Mutating a minibinder against the tellurite resistance protein TerB

A phenylalanine on one helix of TerB, a tellurite resistance protein from Pseudomonadota, offers its ring as a resting place for the first helix of a 67-residue minibinder. The binder's second helix lies along a neighboring nonpolar surface edged with charged residues. All structures and binding effects described here are computed, and none has been tested by experiment.

Target sequence: MLEWLKTNAAKARETLTTEVAKFKNRTFMEAVANGCALIAAADGVIQSEEKMKMVGFINHSPELKVFSLTDVIKVFTDACAKFEFDFQIGQAEALKTISKIKGKDGEARLLVRVCIAIGGSDGNFDDKEKAACRLICVELGLNPADFEL

Starting binder: SEKEEQKRFLKRMARFARREASILKEEKERLEAEGAEKYKEEIEDLEKRIKFWRKVEMFALLVLASV

Structure prediction before any mutation:
Amino acid sequence: MLEWLKTNAAKARETLTTEVAKFKNRTFMEAVANGCALIAAADGVIQSEEKMKMVGFINHSPELKVFSLTDVIKVFTDACAKFEFDFQIGQAEALKTISKIKGKDGEARLLVRVCIAIGGSDGNFDDKEKAACRLICVELGLNPADFEL
Amino acid sequence: SEKEEQKRFLKRMARFARREASILKEEKERLEAEGAEKYKEEIEDLEKRIKFWRKVEMFALLVLASV
């Protein structure tokens, strides 16, 4: 997975989006949102400017008032805000949501692969992002070695 | 339809994230050209901000796949 991501990021993204479509349910997508927030916070800082731009984009998006998938985006932004407030609280809350898919082996393994793809999307999958993915593996009862972590 | 509005929003979100990353990358390259050692801390900050937007783009595309 990691080596393929380095040489085929666009193809990896296409493959994962196809697999995500097979498991599109609220609990899984909330786990994806929290996994994304955990990986984004792994480097320690989500800058105030970036958060303001996200909030501005969301606030000028009237589509968000009307549908349940909007809630998944809000789950992501709320998780990011928790990390900004207190990193340990943000991490604990994200892992709690992720743990809801523990025991659903197909979904749990897909979530780990999704988080690796998110962390490696810029071609620079650093040690802090890898550590966050290992933490997700442990929370789900999965072996990090299965994912080259 | 609601589904089409969701897809439209998520495509906009992905494009917004990609544009933000591109803007920051251009600024990083400008500082690197002016003096990578002189602007080391600013460049490192820009790299983290670029990484954030690339993760947001990936997230938006994954959510789009679920619509």

That phenylalanine is target F57. Each design below makes one mutation in the parent sequence, meaning the best binder so far, and only an improvement is carried forward.

1. The D45N variant is predicted to bind about as well as the parent sequence. Binder D45, in the second helix, forms a hydrogen bond with target Q47, and asparagine keeps it. An amide can stand in for a carboxylate in such a bond, so the negative charge seems dispensable.

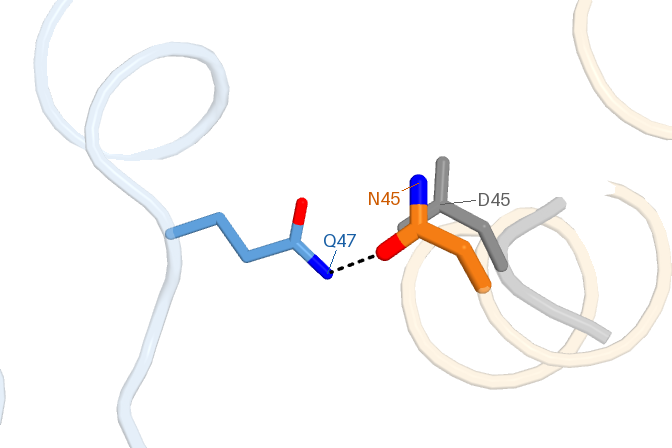
D45N beside target Q47, with the old side chain in gray, the new one in orange and the target in blue. Each close-up shows one of several predicted models, with close polar atoms joined by dashes; the text goes by what most predictions agree on, which may be fewer bonds.

2. For S66Y, the computed verdict is inconsequential. Near the end of the second helix, serine rests against target M29. Tyrosine also reaches target K24 and N25, while binder K55 gains a salt bridge to target D43. Covering more surface evidently does not guarantee a better design.

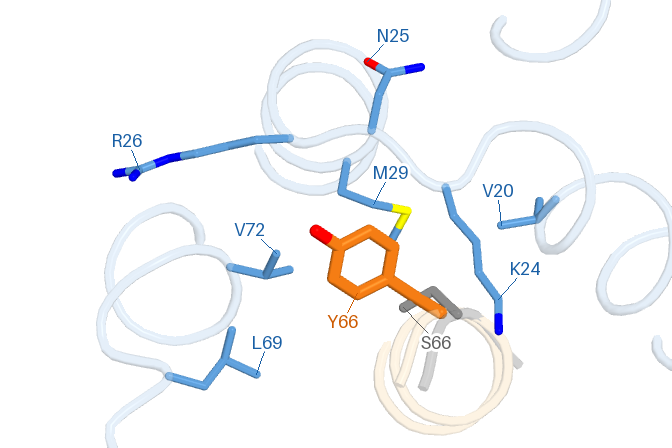
S66Y with target K24, N25 and M29.

3. Relative to the parent sequence, L10V makes the modeled interaction neither stronger nor weaker. Leucine in the first helix touches target I73, whereas the shorter valine has no lasting partner. Elsewhere, binder L62 picks up target V20. The leucine contact appears expendable, at least when the replacement is nonpolar.

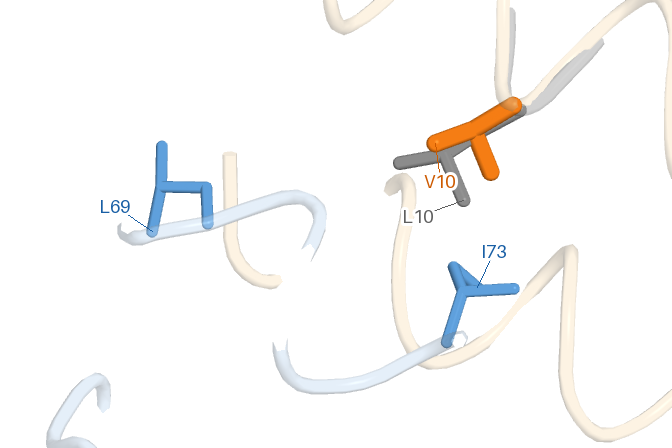
L10V with target L69 and I73.

4. Predicted binding is essentially unchanged by W53R. This second-helix tryptophan lies against target E50, K53 and M54 and donates a hydrogen bond to E50, while arginine only grazes E50. Binder F16 and E20 stop packing against target K53, and binder D45 loses its hydrogen bond. New contacts from binder F52 to target V45 and binder K55 to target D43 may compensate.

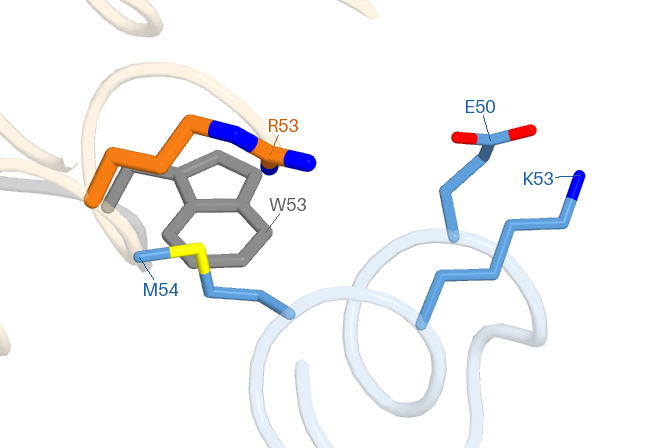
W53R with target E50, K53 and M54.

5. Modeling judges F52R detrimental. In the parent sequence, this second-helix phenylalanine nestles among target A40, I46, E50 and M54. The variant cannot be placed reliably on the target, so its contacts are unknown. A likely difficulty is that arginine must shed water to enter a largely nonpolar patch, and the nearby glutamate may not repay that cost.

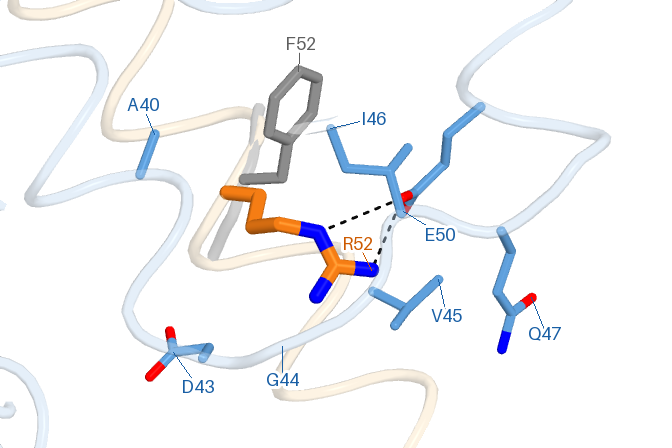
F52R with target A40, D43, I46 and E50.

6. Compared with the parent sequence, L62G weakens the predicted interaction. Leucine extends from the second helix to target L16, T17 and I118, and with glycine the binding arrangement becomes uncertain. Glycine both removes a hydrophobic side chain and tends to loosen helices, and either effect could account for the loss.

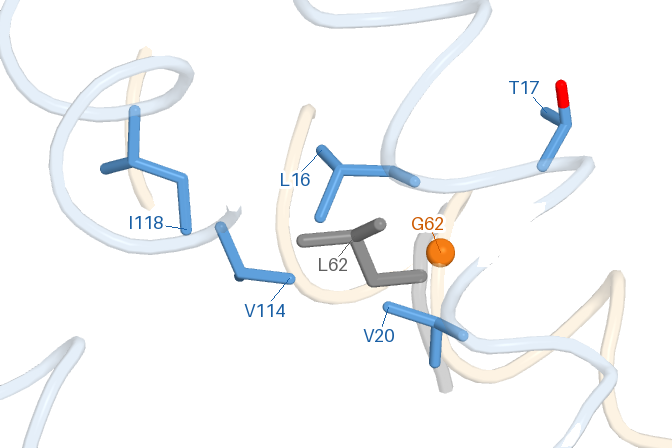
L62G with target L16, T17, V20 and I118.

7. The E20S variant is expected to bind much like the parent sequence. Glutamate in the first helix forms a salt bridge with target K53, which serine replaces with a hydrogen bond. Binder L10 loses target I73, and binder D45 loses target Q47. A neutral polar partner seems sufficient for this lysine.

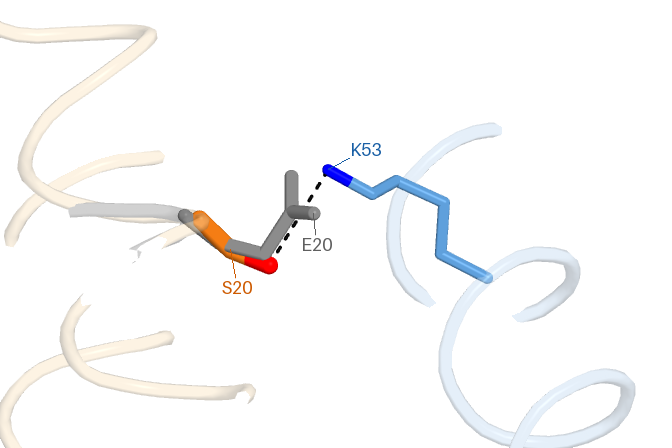
E20S with target K53.

8. E2K comes out of the calculation as inconsequential. At the start of the first helix, glutamate leans on target F67, whereas lysine merely brushes target V66. Binder F9 also loses touch with target I73. Helix ends are often mobile and exposed to water, which may explain why a charge reversal matters so little.

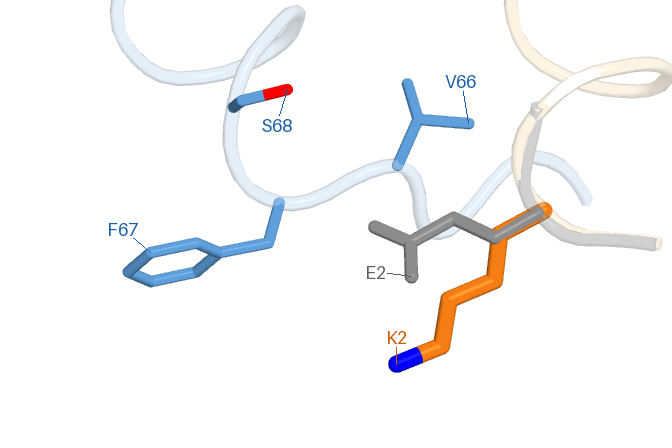
E2K with target V66, F67 and S68.

9. Against the parent sequence, still the starting binder, S66N strengthens the predicted interaction. Asparagine keeps serine's contact with target M29 and adds hydrogen bonds to the backbone of target V20 and F23, while its own backbone bonds to target K24. Elsewhere, the first helix gains contacts with target E63, V66 and F67, while binder F9 loses target I73 and binder F52 loses target A40. Where a target helix gives way to a loop, backbone groups can be left unpaired, and a short amide probably suits them better than serine or tyrosine does. S66N joins the parent sequence.

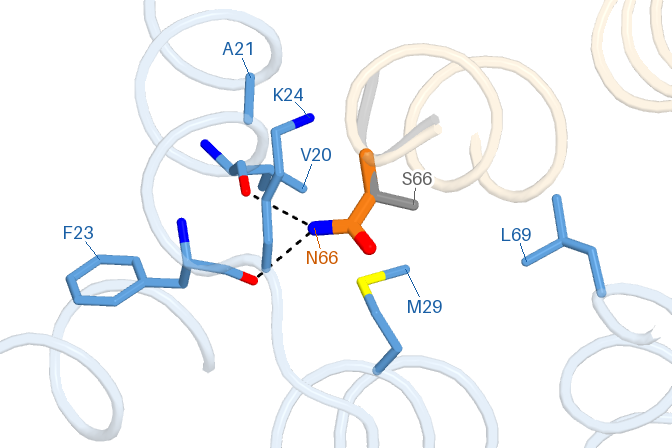
S66N with target V20, F23, K24 and M29.

10. Modeled binding stays about level with Q6E. Glutamine in the first helix touches target F67 and L69, and glutamate retains only L69. Binder F52 regains target A40 and binder V67 meets target L69, while binder R12 stops packing against target E63. These small exchanges appear to cancel, so the parent sequence keeps glutamine.

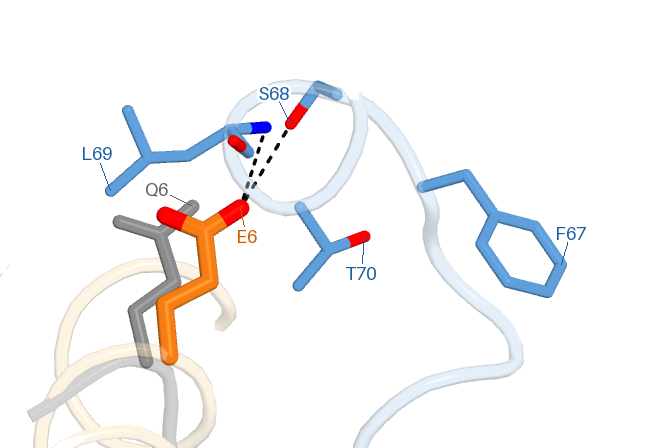
Q6E with target F67, S68, L69 and T70.

11. The computed verdict on M13Y is beneficial. Methionine in the first helix sits against target F57 and I73, and tyrosine has the same partners, so their identity alone does not explain the gain. A rigid aromatic ring may fit beside the target phenylalanine better than a flexible chain. Nearby, binder Q6 and F9 reach target T70 and F9 regains target I73, while the first-helix contacts gained with S66N lapse. M13Y is carried forward alongside S66N.

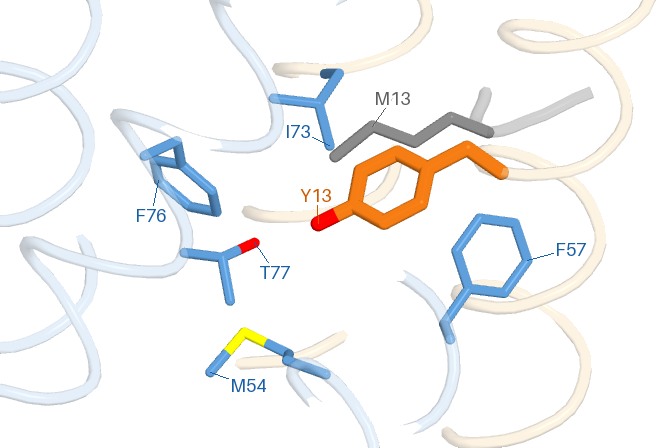
M13Y with target M54, F57 and I73.

12. Relative to the parent sequence, K55V makes the modeled interaction stronger. This second-helix lysine runs past target I39, A40 and I118 and forms a salt bridge with target E129. Valine gives up the bridge and settles among target C36, A40, F76 and I118. Binder Y13 also gains target M54 and I58, and binder E2 meets target V66, although the contacts with target T70 disappear. A compact hydrophobic residue seems worth more in these nonpolar surroundings than the ion pair. K55V enters the parent sequence.

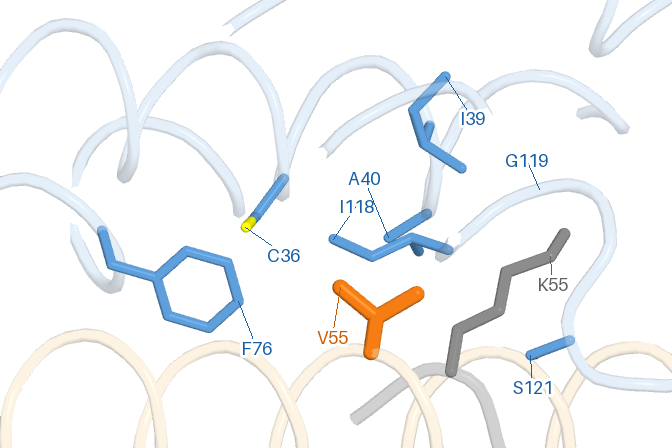
K55V with target C36, A40, F76 and I118.

13. In predicted binding, the R49E variant is about unchanged. Arginine in the second helix forms salt bridges with target E49 and E50. Glutamate still touches E50 but brings like charges together, and the links from binder D45 to target Q47 and binder V63 to target M29 drop away. The contacts would suggest a penalty and do not explain this tolerance, though water may screen the charges.

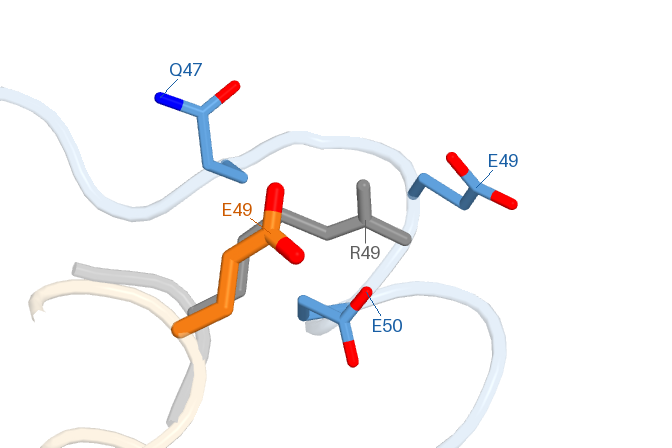
R49E with target Q47, E49 and E50.

14. The calculation finds F59K severely detrimental. From the second helix, phenylalanine reaches into a hydrophobic pocket made of target A33, C36, V72, I73 and F76. No dependable model of the bound state emerges with lysine. Losing the ring and burying a charge with no acidic partner in the pocket would plausibly cause a drop this large.

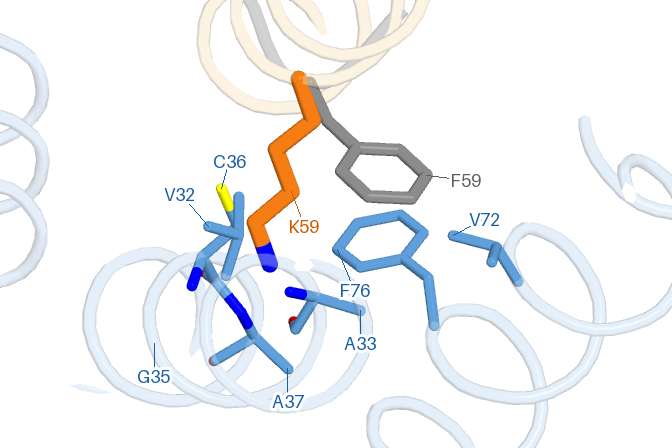
The F59K variant laid onto the parent's pose, with target A33, C36, V72 and F76.

15. E57W leaves the expected interaction neither stronger nor weaker than that of the parent sequence. Glutamate in the second helix pairs with target R13, while tryptophan finds no stable contact. Binder V56 loses target M54, but binder R18 also ceases to sit near the like-charged target R13. Relief of that repulsion may offset the lost salt bridge.

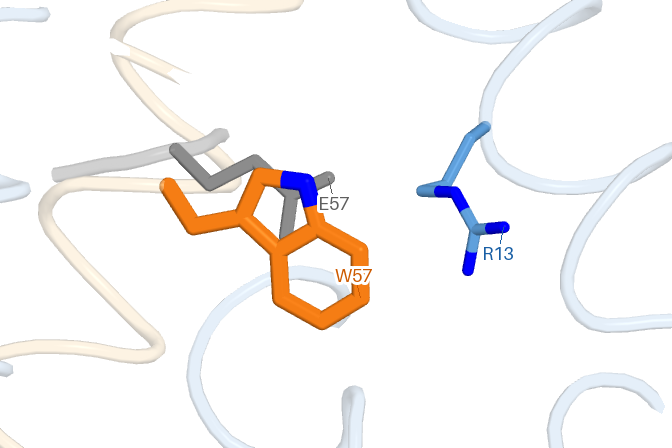
E57W with target R13.

16. Computed binding is much the same for Q6I. The first-helix glutamine now touches only target L69, and isoleucine makes no persistent contact. Binder E2 loses target V66, and binder R54 stops packing against target D122. Together with Q6E, this suggests that the position contributes little.

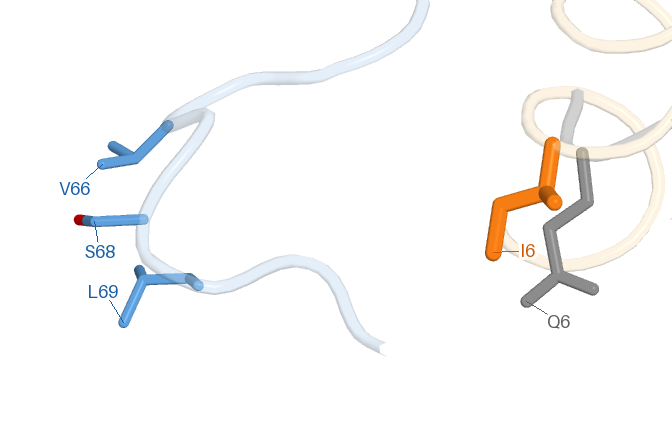
Q6I with target V66, S68 and L69.

17. On the present parent sequence, the predicted verdict on W53R is detrimental. Tryptophan spans target E50, K53 and M54. Arginine keeps M54 and forms a salt bridge with E50, but lies close to the positive K53. The binder gains contacts with target V32, A40 and M54, while its first helix loses some with target L64, V66 and L69. The same mutation is neutral in design 4, so the intervening mutations may leave arginine less freedom to avoid the lysine. Tolerance in one background need not transfer to another.

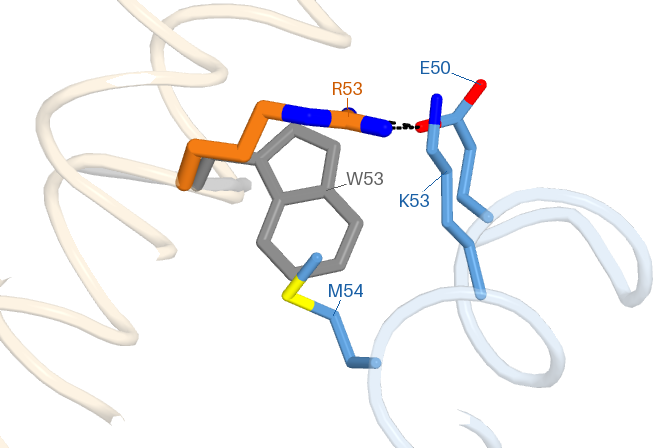
W53R beside target E50, K53 and M54.

18. Relative to the parent sequence, L10D makes the predicted interaction far weaker. This first-helix leucine now rests on target L69, and the aspartate variant has no trustworthy placement. Because valine loses its target contact without harm in design 3, a missing contact is unlikely to be the whole cause. Aspartate probably puts charge in nonpolar surroundings, and it may also destabilize the helix.

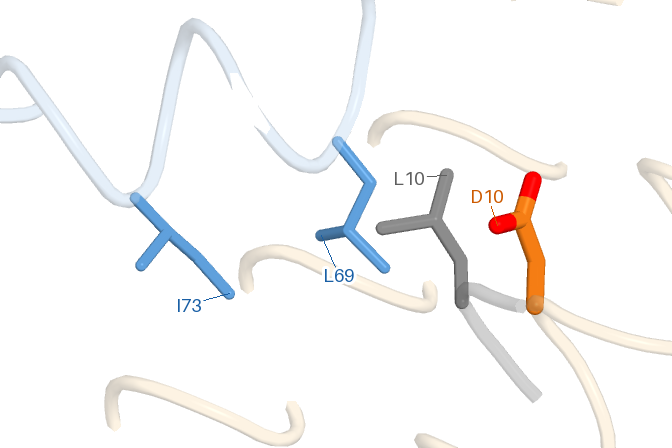
L10D with target L69 and I73.

The best design is M13Y+K55V+S66N. It is predicted to bind far better than the starting binder, and its interface is modeled with confidence.

Final binder: SEKEEQKRFLKRYARFARREASILKEEKERLEAEGAEKYKEEIEDLEKRIKFWRVVEMFALLVLANV

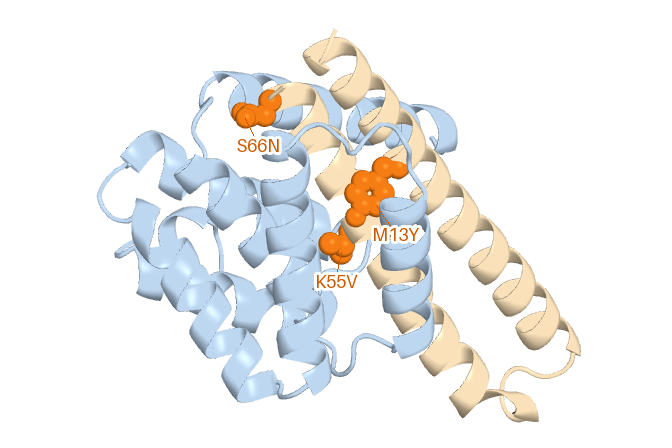
The whole final complex, with the target in pale blue, the binder in pale orange and the side chains of M13Y+K55V+S66N as orange spheres.

The predictions favor a binder with a hydrophobic face along its second helix. Binder F59 fills the pocket around target C36 and F76, binder F52 covers target I46 and M54, and binder L62 meets target T17 and V20. Binder position 55 does better with a compact valine than with lysine, and position 53 prefers tryptophan to arginine in the improved background. On the first helix, an aromatic tyrosine at position 13 is favored beside target F57, which binder F9 and F16 also touch, though neither is mutated here. At binder position 66, the preference is for a short amide that can bond to the target backbone.

The changes to avoid, according to the models, are positive charges at binder positions 52 and 59, arginine at 53 once the other mutations are in place, aspartate at 10 and glycine at 62. Binder positions 2, 6, 20, 45, 49 and 57 accept the individual mutations tried without clear gain or loss. Overall, predicted binding to TerB appears to depend more on nonpolar fit and well-placed backbone hydrogen bonds than on any of the salt bridges tested.